Antibody Fv variants against the Macrodomain Ori protein

The starting design was an antibody Fv that sat across loops and helices of its target, the Macrodomain Ori protein. All structures and binding changes were computed, and none was checked by experiment.

Target sequence: MAESFTTTNRYFDNKHYPRGFSRHGDFTIKEAQLLERHGYAFNELDLGKREPVTEEEKLFVAVCRGEREPVTEAERVWSKYMTRIKRPKRFHTLSGGKPQVEGAEDYTDSDD

Starting design: VH: EVQLVQSGAEVKKPGSSVKVSCKASGGTFDDYDISWVRQAPGQGLEWMGGINLLRGLINYAQKFQGRVTITADESTSTAYMELSSLRSEDTAVYYCAREDVRHDSYIDSWGQGTLVTVSS VL: NFMLTQPHSVSESPGKTVTISCTRSSGSIISSTVYWYQQRPGSAPTTVIYSNNKRPSGVPDRFSGSIDSSSNSASLTISGLKTEDEADYYCQSYDTSSSQAVFGGGTKLTVL

Predicted complex (target, then binder):
């Protein structure tokens, strides 16, 4: 029986979460542990570098493609993470731009 | 179109270091993986490592672990690869390559290559 | 880690078809995706196949890729050979357990 989301690498994101996933207000300790344990596999599946082989992995990829809504904790956590890191960076300008702020308000990714 | 322009050829002595730059123009810089691939004269392509710019993740090929350092400067849209403790067998053309981090990704741009010659 | 083994060279006449193999030494070829690169003399490589069998925009449909799980191999097929196809061809995949990209040794295609 193949185990889903296997990897030997701990996943971290020094760009957006330099103090770790649980220390920025976005993720619970359980969510952060899930990202740390499986994030490399999630990332490779999302990018298409790794073929999904288990049913759980196939359903996960379908969520990444926008073909399904997130259902499992892995699917919800990865979707939340991708939404948080694809937001525009927070900016404060004296000339009047209104940047979207990360983690403080609803974020809409309006492409098109 | 994204273009990758690398720094010029270098001649180095054994034991020294080289730092090759790779400047991207066009597109959003942090939406890419940048890979470094080298090719010794008459030889095949050899992956050295890469950086996922969206997430700030760096992976090094096991062969080069401890000698290679990959960095990026988002403000200048430039990635860097530094190889230390150079030997004559490190003589090669060094390429940077860009891979879109969207679904079903592939390398869509290569730099022109940088020849590094290591000789005494 | 695994190796990707390609023939050292192949040759064929203009207008004919050639197939270049890429055999994975351990683990299954279907566990990760296969890419193919073309490198003309003196030039940087370019992608001709990604995701096992897809072509980037601008790559002619006479380039095709396939996977054969029974021989644990991938193949690049070039039909209607042209003299401009004379190049080195590399396959590449990922060792997802260690997050390593793996290139094949390359195949020199001569168009006679």
């Amino acid at each position: 029986m193949a185990e889903s989301f296997t990897t030997t690498n701990r996943y971290f994101d020094n760009k957006h979460y330099p103090r770790g996933f649980s220390r920025h207000g976005d993720f619970t300790i359980k969510e952060a542990q899930l990202l740390e344990r499986h994030g490399y596999a999630f990332n490779e599946l999302d990018l298409g570098k790794r073929e999904p082989v288990t049913e759980e992995e196939k359903l996960f990829v379908a969520v990444c493609r926008g073909e399904r809504e997130p259902v499992t904790e892995a699917e919800r956590v990865w979707s939340k993470y991708m939404t948080r890191i694809k937001r525009p960076k927070r900016f404060h300008t004296l000339s009047g731009g209104k940047p979207q702020v990360e983690g403080a308000e609803d974020y809409t990714d309006s492409d098109d | 179109e994204v273009q990758l322009v690398q720094s010029g050829a270098e001649v180095k002595k054994p034991g020294s270091s080289v730092k090759v730059s790779c400047k991207a123009s066009g597109g959003t810089f942090d939406d890419y993986d940048i890979s470094w691939v080298r090719q010794a004269p008459g030889q095949g392509l050899e992956w050295m490592g890469g950086i996922n710019l969206l997430r700030g993740l760096i992976n090094y090929a096991q062969k080069f672990q401890g000698r290679v350092t990959i960095t990026a400067d988002e403000s200048t849209s430039t990635a860097y690869m530094e190889l230390s403790s150079l030997r004559s067998e490190d003589t090669a053309v060094y390429y940077c390559a860009r891979e879109d981090v969207r679904h079903d990704s592939y390398i869509d741009s290569w730099g022109q290559g940088t020849l590094v010659t290591v000789s005494s | 880690n695994f190796m990707l083994t390609q023939p050292h060279s192949v040759s064929e006449s203009p207008g004919k078809t050639v197939t270049i193999s890429c055999t994975r030494s351990s683990g299954s070829i279907i566990s990760s995706t296969v890419y193919w690169y073309q490198q003309r003399p003196g030039s940087a490589p370019t992608t001709v196949i990604y995701s096992n069998n897809k072509r980037p925009s601008g790559v002619p449909d006479r380039f095709s890729g396939s996977i054969d799980s029974s021989s644990n191999s991938a193949s690049l097929t070039i039909s209607g050979l042209k003299t401009e196809d004379e190049a080195d061809y590399y396959c590449q995949s990922y060792d997802t357990s260690s997050s390593q990209a793996v290139f094949g040794g390359g195949t020199k295609l001569t168009v006679l």

Numbering is sequential along each chain. Binder residues are labelled heavy or light, and unlabelled residues belong to the target.

In CDR-H2, heavy Arg55 and heavy Leu57 lay against Tyr11 and its neighbours. Heavy Asp30 and heavy Glu74 formed salt bridges with Lys15, as heavy Asp33 and heavy Glu99 did with Lys49. Heavy His103, heavy Asp104, light Ser31 and light Thr33 hydrogen-bonded along the target backbone from Asp46 to Glu51.

1. Incorporating heavy p.Leu54Gln and light p.Tyr94Leu was predicted to boost affinity over the starting design. Heavy Gln54 kept the backbone hydrogen bond to His16 but gave up packing against Ile85, while light Leu94 rested on Glu44 instead of Lys49. Heavy Arg55 traded Asn43 and Ile85 for hydrogen bonds with Tyr81 and the Lys15 backbone. That rearrangement may have helped, though neither mutation was tested alone. Both were carried forward.

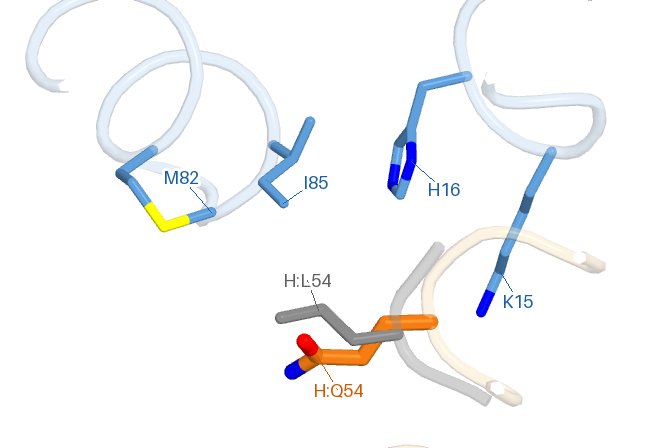
Heavy p.Leu54Gln near Lys15, His16 and Ile85, with the old side chain gray, the new one orange and target residues blue. Throughout, dashed lines are the polar contacts of just the one model drawn; a bond that most other predictions lack is treated as absent in the text.

2. When the binder carried heavy p.Leu57Phe and light p.Ser32Lys, its predicted affinity fell far below that of the best design so far. The variant could not be placed reliably, leaving its contacts unknown. Phenylalanine may have crowded the leucine's site against Tyr11, Phe12 and Tyr40, or the lysine may have been repelled by Lys49 and Arg50. Neither was kept.

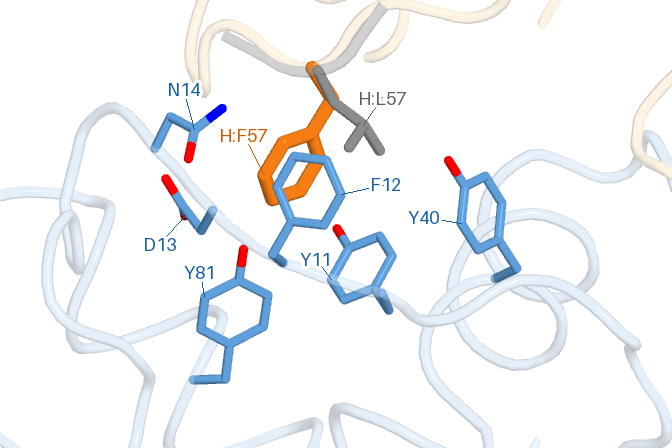
Heavy p.Leu57Phe laid onto the earlier design's pose, near Tyr11, Phe12 and Tyr40.

3. Heavy p.Arg55Asn with light p.Leu94Tyr made a much looser predicted binder than the best design so far. Heavy Asn55 still touched Tyr11, Asp13 and Asn14 but lost the hydrogen bonds to Tyr81 and the Lys15 backbone. Light Tyr94 moved from Glu44 back to Lys49. Asparagine was probably too short to reach Tyr81, but either mutation could have caused the decline, and both were dropped.

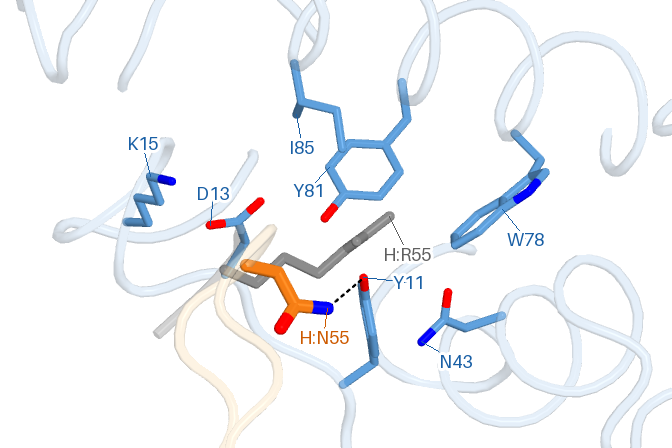
Heavy p.Arg55Asn among Tyr11, Asp13, Lys15 and Tyr81.

4. Introducing heavy p.His103Asn and light p.Thr33Asn was computed to reduce affinity sharply. Heavy His103 had leaned on Arg65, while light Thr33 had bonded to the Gly48 and Lys49 backbone and packed against Glu51. No dependable pose emerged, and the pair was discarded. Although polar, asparagine may have lacked the right shape at one or both sites.

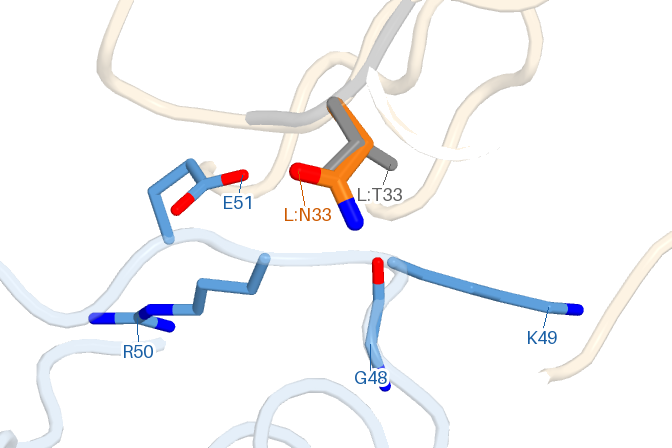
Light p.Thr33Asn overlaid on the earlier pose, beside Gly48, Lys49 and Glu51.

5. With light p.Tyr35Gln alone, modelled affinity fell steeply. The tyrosine had only grazed Gly48 and Lys49, and the variant's placement was uncertain, so the contacts did not explain the loss. The ring may have supported the neighbouring binder loops, and it was retained.

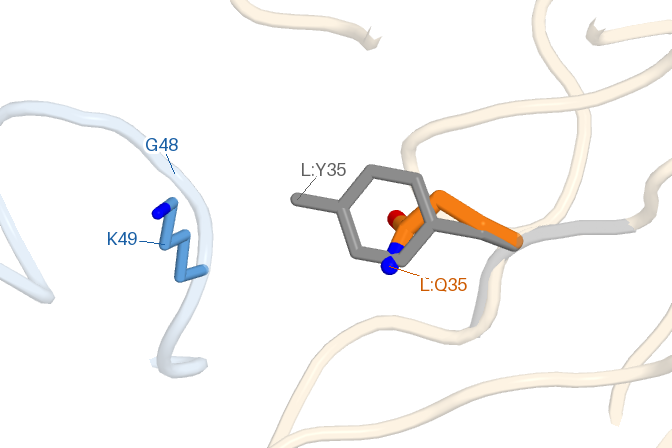
Light p.Tyr35Gln placed on the earlier pose, near Gly48 and Lys49.

6. Heavy p.Leu57Asn left the binder, by prediction, about as tight as the best design so far. Leucine had packed against Tyr11, Phe12 and Tyr40. Asparagine kept the Tyr11 packing and hydrogen-bonded to Tyr11 and the Phe12 backbone, while heavy Arg55 shifted from Tyr81 to Asn43 and Ile85. Polar bonds apparently offset the lost hydrophobic contact. The leucine stayed.

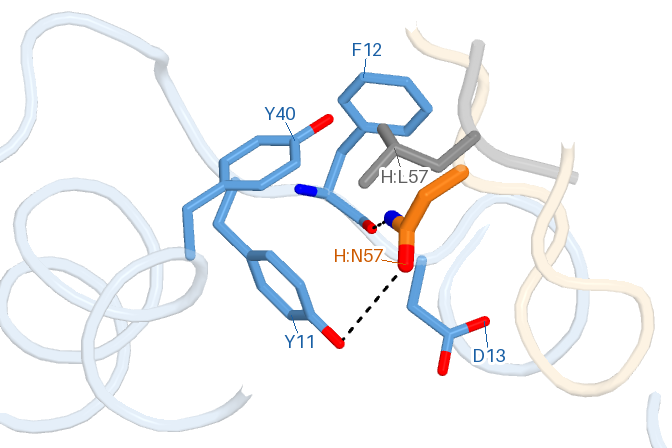
Heavy p.Leu57Asn beside Tyr11, Phe12, Asp13 and Tyr40.

7. Incorporating light p.Thr33Tyr was predicted to reduce affinity greatly, and it was rejected. No trustworthy complex was obtained. Threonine's hydroxyl sits close to its own main chain, which had suited a close approach to the Gly48 and Lys49 backbone. A long aromatic side chain probably could not preserve that spacing.

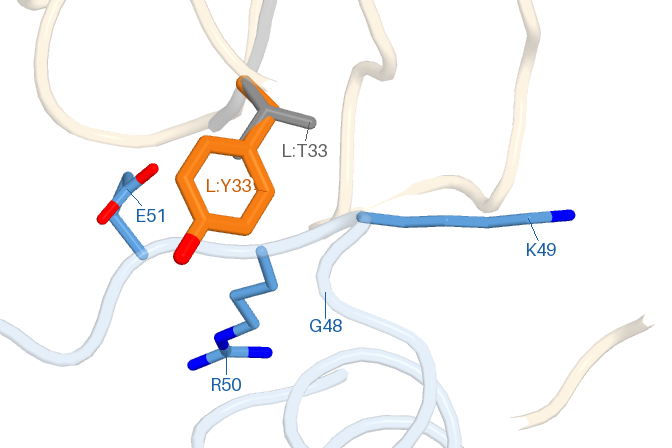
Light p.Thr33Tyr laid onto the earlier pose, alongside Gly48 to Glu51.

8. When the binder carried heavy p.Gly56Ser and light p.Thr96Trp, its expected affinity dropped markedly. Heavy Gly56 had made a backbone hydrogen bond to Asn14, and light Thr96 had rested against Arg50. The new contacts could not be resolved. Serine may have strained a turn that relied on glycine, or tryptophan may have been too bulky. Both were set aside.

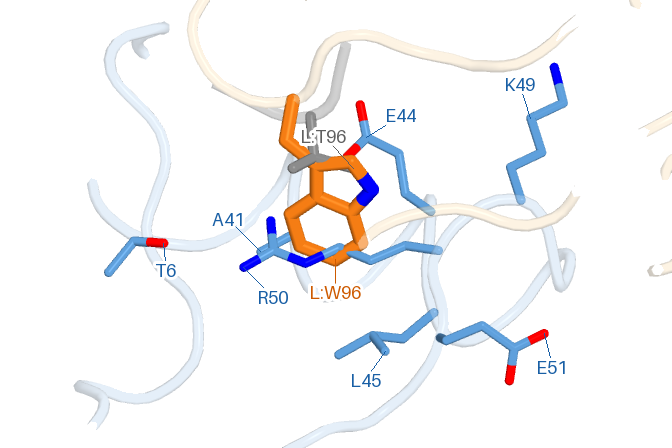
Light p.Thr96Trp overlaid on the earlier pose, near Thr6, Glu44 and Arg50.

9. Heavy p.Asp104Ala with light p.Thr33Tyr gave a far looser modelled binder than the best design so far, and neither was adopted. The original residues had paired with the target backbone at Leu47 and Lys49, respectively, whereas the variant had no credible pose. Because the tyrosine had been damaging alone, this revealed little about the alanine.

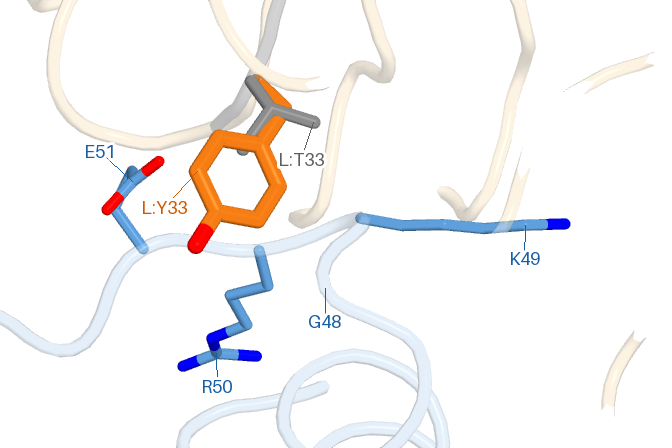
Light p.Thr33Tyr from this variant, set on the earlier pose beside Gly48 to Glu51.

10. Introducing heavy p.Leu53Arg and heavy p.Ser105Val was computed to cut affinity severely, and the pair was dropped. Heavy Ser105 had packed against Leu47 and bonded to its backbone, partly through a hydroxyl that valine lacks. Heavy Leu53 had just brushed Lys15, where arginine would bring like charges together. Both explanations remained tentative without a reliable structure.

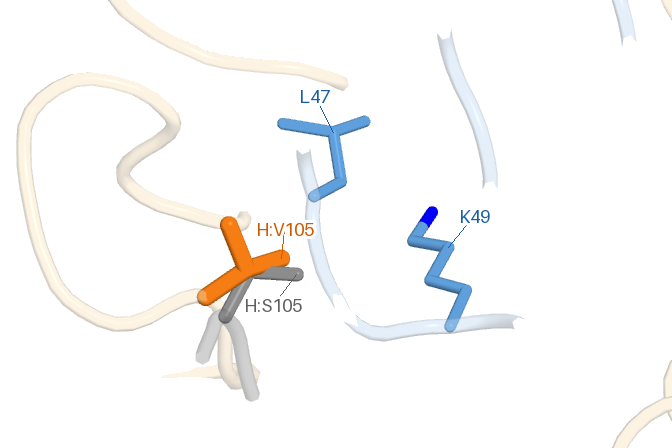
Heavy p.Ser105Val placed on the earlier pose, near Leu47 and Lys49.

11. With light p.Ile30Gly, predicted affinity rose above that of the best design so far. Isoleucine had made only marginal contact with Glu51 and Val53, and glycine merely skirted Glu51. Light Thr33 lost a hydrogen bond to the Lys49 backbone, so the contacts did not account for the gain. Glycine may have let CDR-L1 relax. The mutation was carried forward.

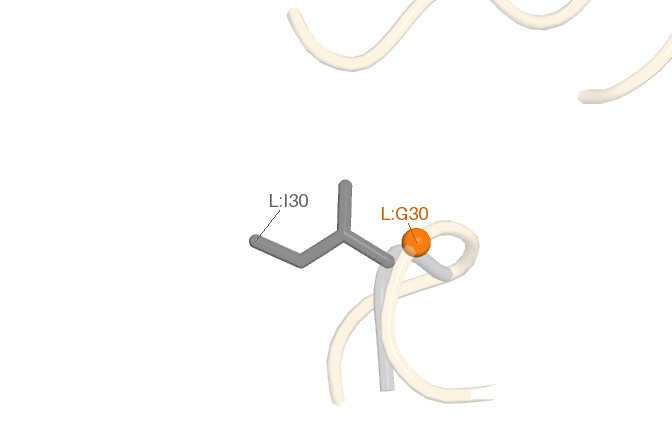
Light p.Ile30Gly, with no target residue close enough to be drawn.

12. Heavy p.Asn52Asp with heavy p.Leu53Asp made a tighter predicted binder than the best design so far. Heavy Asp53 turned a glancing contact with Lys15 into a salt bridge and a backbone hydrogen bond, while heavy Asp30 lost its own bridge to that lysine. Heavy Asn52 had scarcely touched Asn43, and its replacement had no steady partner. Charge pairing with Lys15 was a plausible cause, although the mutations were not separated. Both were kept.

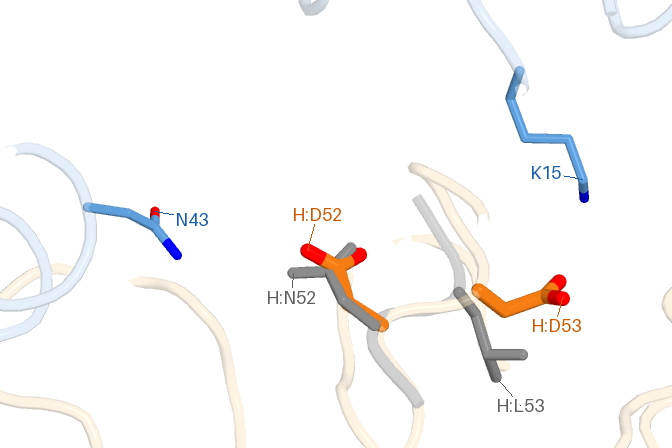
Heavy p.Leu53Asp and heavy p.Asn52Asp, with Lys15 and Asn43.

13. Incorporating heavy p.Gln54Asn and light p.Leu94His was predicted to reduce affinity sharply. Heavy Asn54 lost the backbone hydrogen bond to His16. Light His94 left Glu44 for Lys49, as tyrosine had, and light Ser97 and light Ser98 lost backbone bonds to Thr8 and Asn9. Either binder loop may have been displaced, and neither mutation was retained.

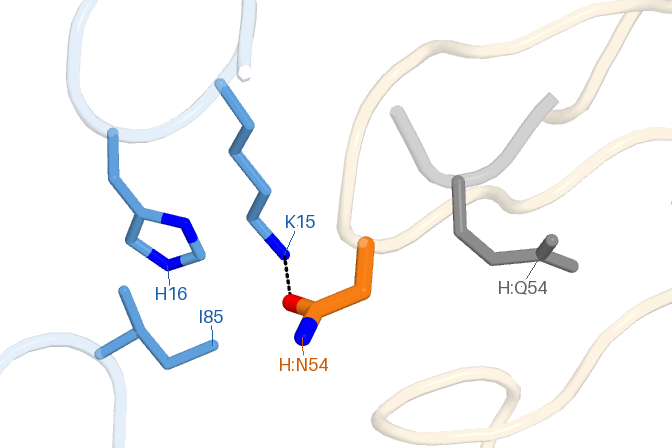
Heavy p.Gln54Asn near Lys15, His16 and Ile85.

14. When the binder carried heavy p.Asn59Asp and heavy p.Arg102His, its computed affinity fell steeply, and both were rejected. Heavy Asn59 had by then no stable target contact, and heavy Arg102 had only skimmed Leu47. With the variant's pose also uncertain, the contacts offered no explanation.

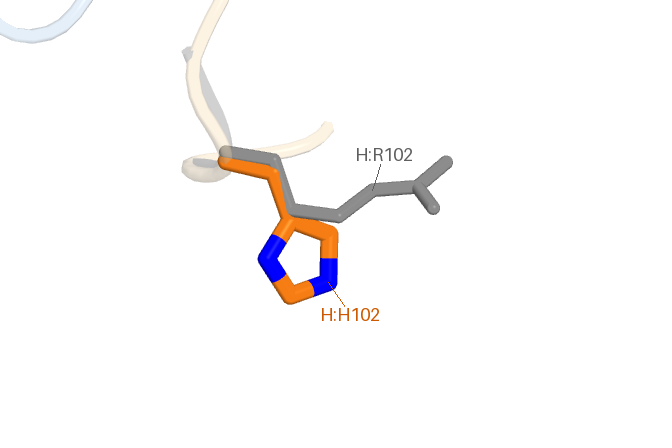
Heavy p.Arg102His laid onto the earlier pose, with no target residue near enough to be drawn.

Variant 12 was the best overall, with a confidently modelled interface and far better predicted binding than the start. It carried heavy p.Asn52Asp, p.Leu53Asp and p.Leu54Gln, together with light p.Ile30Gly and p.Tyr94Leu.

Final design: VH: EVQLVQSGAEVKKPGSSVKVSCKASGGTFDDYDISWVRQAPGQGLEWMGGIDDQRGLINYAQKFQGRVTITADESTSTAYMELSSLRSEDTAVYYCAREDVRHDSYIDSWGQGTLVTVSS VL: NFMLTQPHSVSESPGKTVTISCTRSSGSIGSSTVYWYQQRPGSAPTTVIYSNNKRPSGVPDRFSGSIDSSSNSASLTISGLKTEDEADYYCQSLDTSSSQAVFGGGTKLTVL

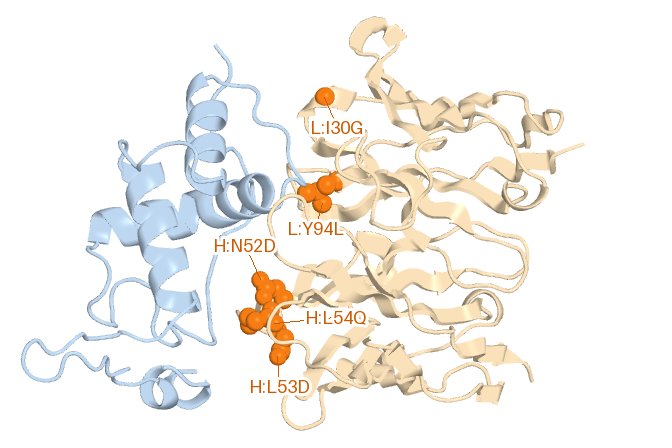
The whole final complex, with the target pale blue, the binder pale orange and side chains that differ from the start as orange spheres.

Against this target, the predictions favored acidic side chains facing the lysines: heavy Asp53 and heavy Glu74 at Lys15, and heavy Glu99 at Lys49. They favored close hydrogen bonding along the Asp46 to Glu51 backbone, with small hydroxyl residues at light 33 and heavy 105, and with heavy His103 also reaching Arg65. Near Tyr11, the best design used a long arginine at heavy 55, while heavy 57 accepted leucine or asparagine. Glutamine at heavy 54, leucine at light 94 against Glu44, and glycine at light 30 completed the preferred set.

The clearest changes to avoid were tyrosine at light 33 and glutamine in place of light Tyr35, each tested alone. Paired mutations argued less firmly against aromatic rings at heavy 57, light 94 or light 96, shorter side chains at heavy 54 or heavy 55, and added positive charge near Lys15 or Lys49.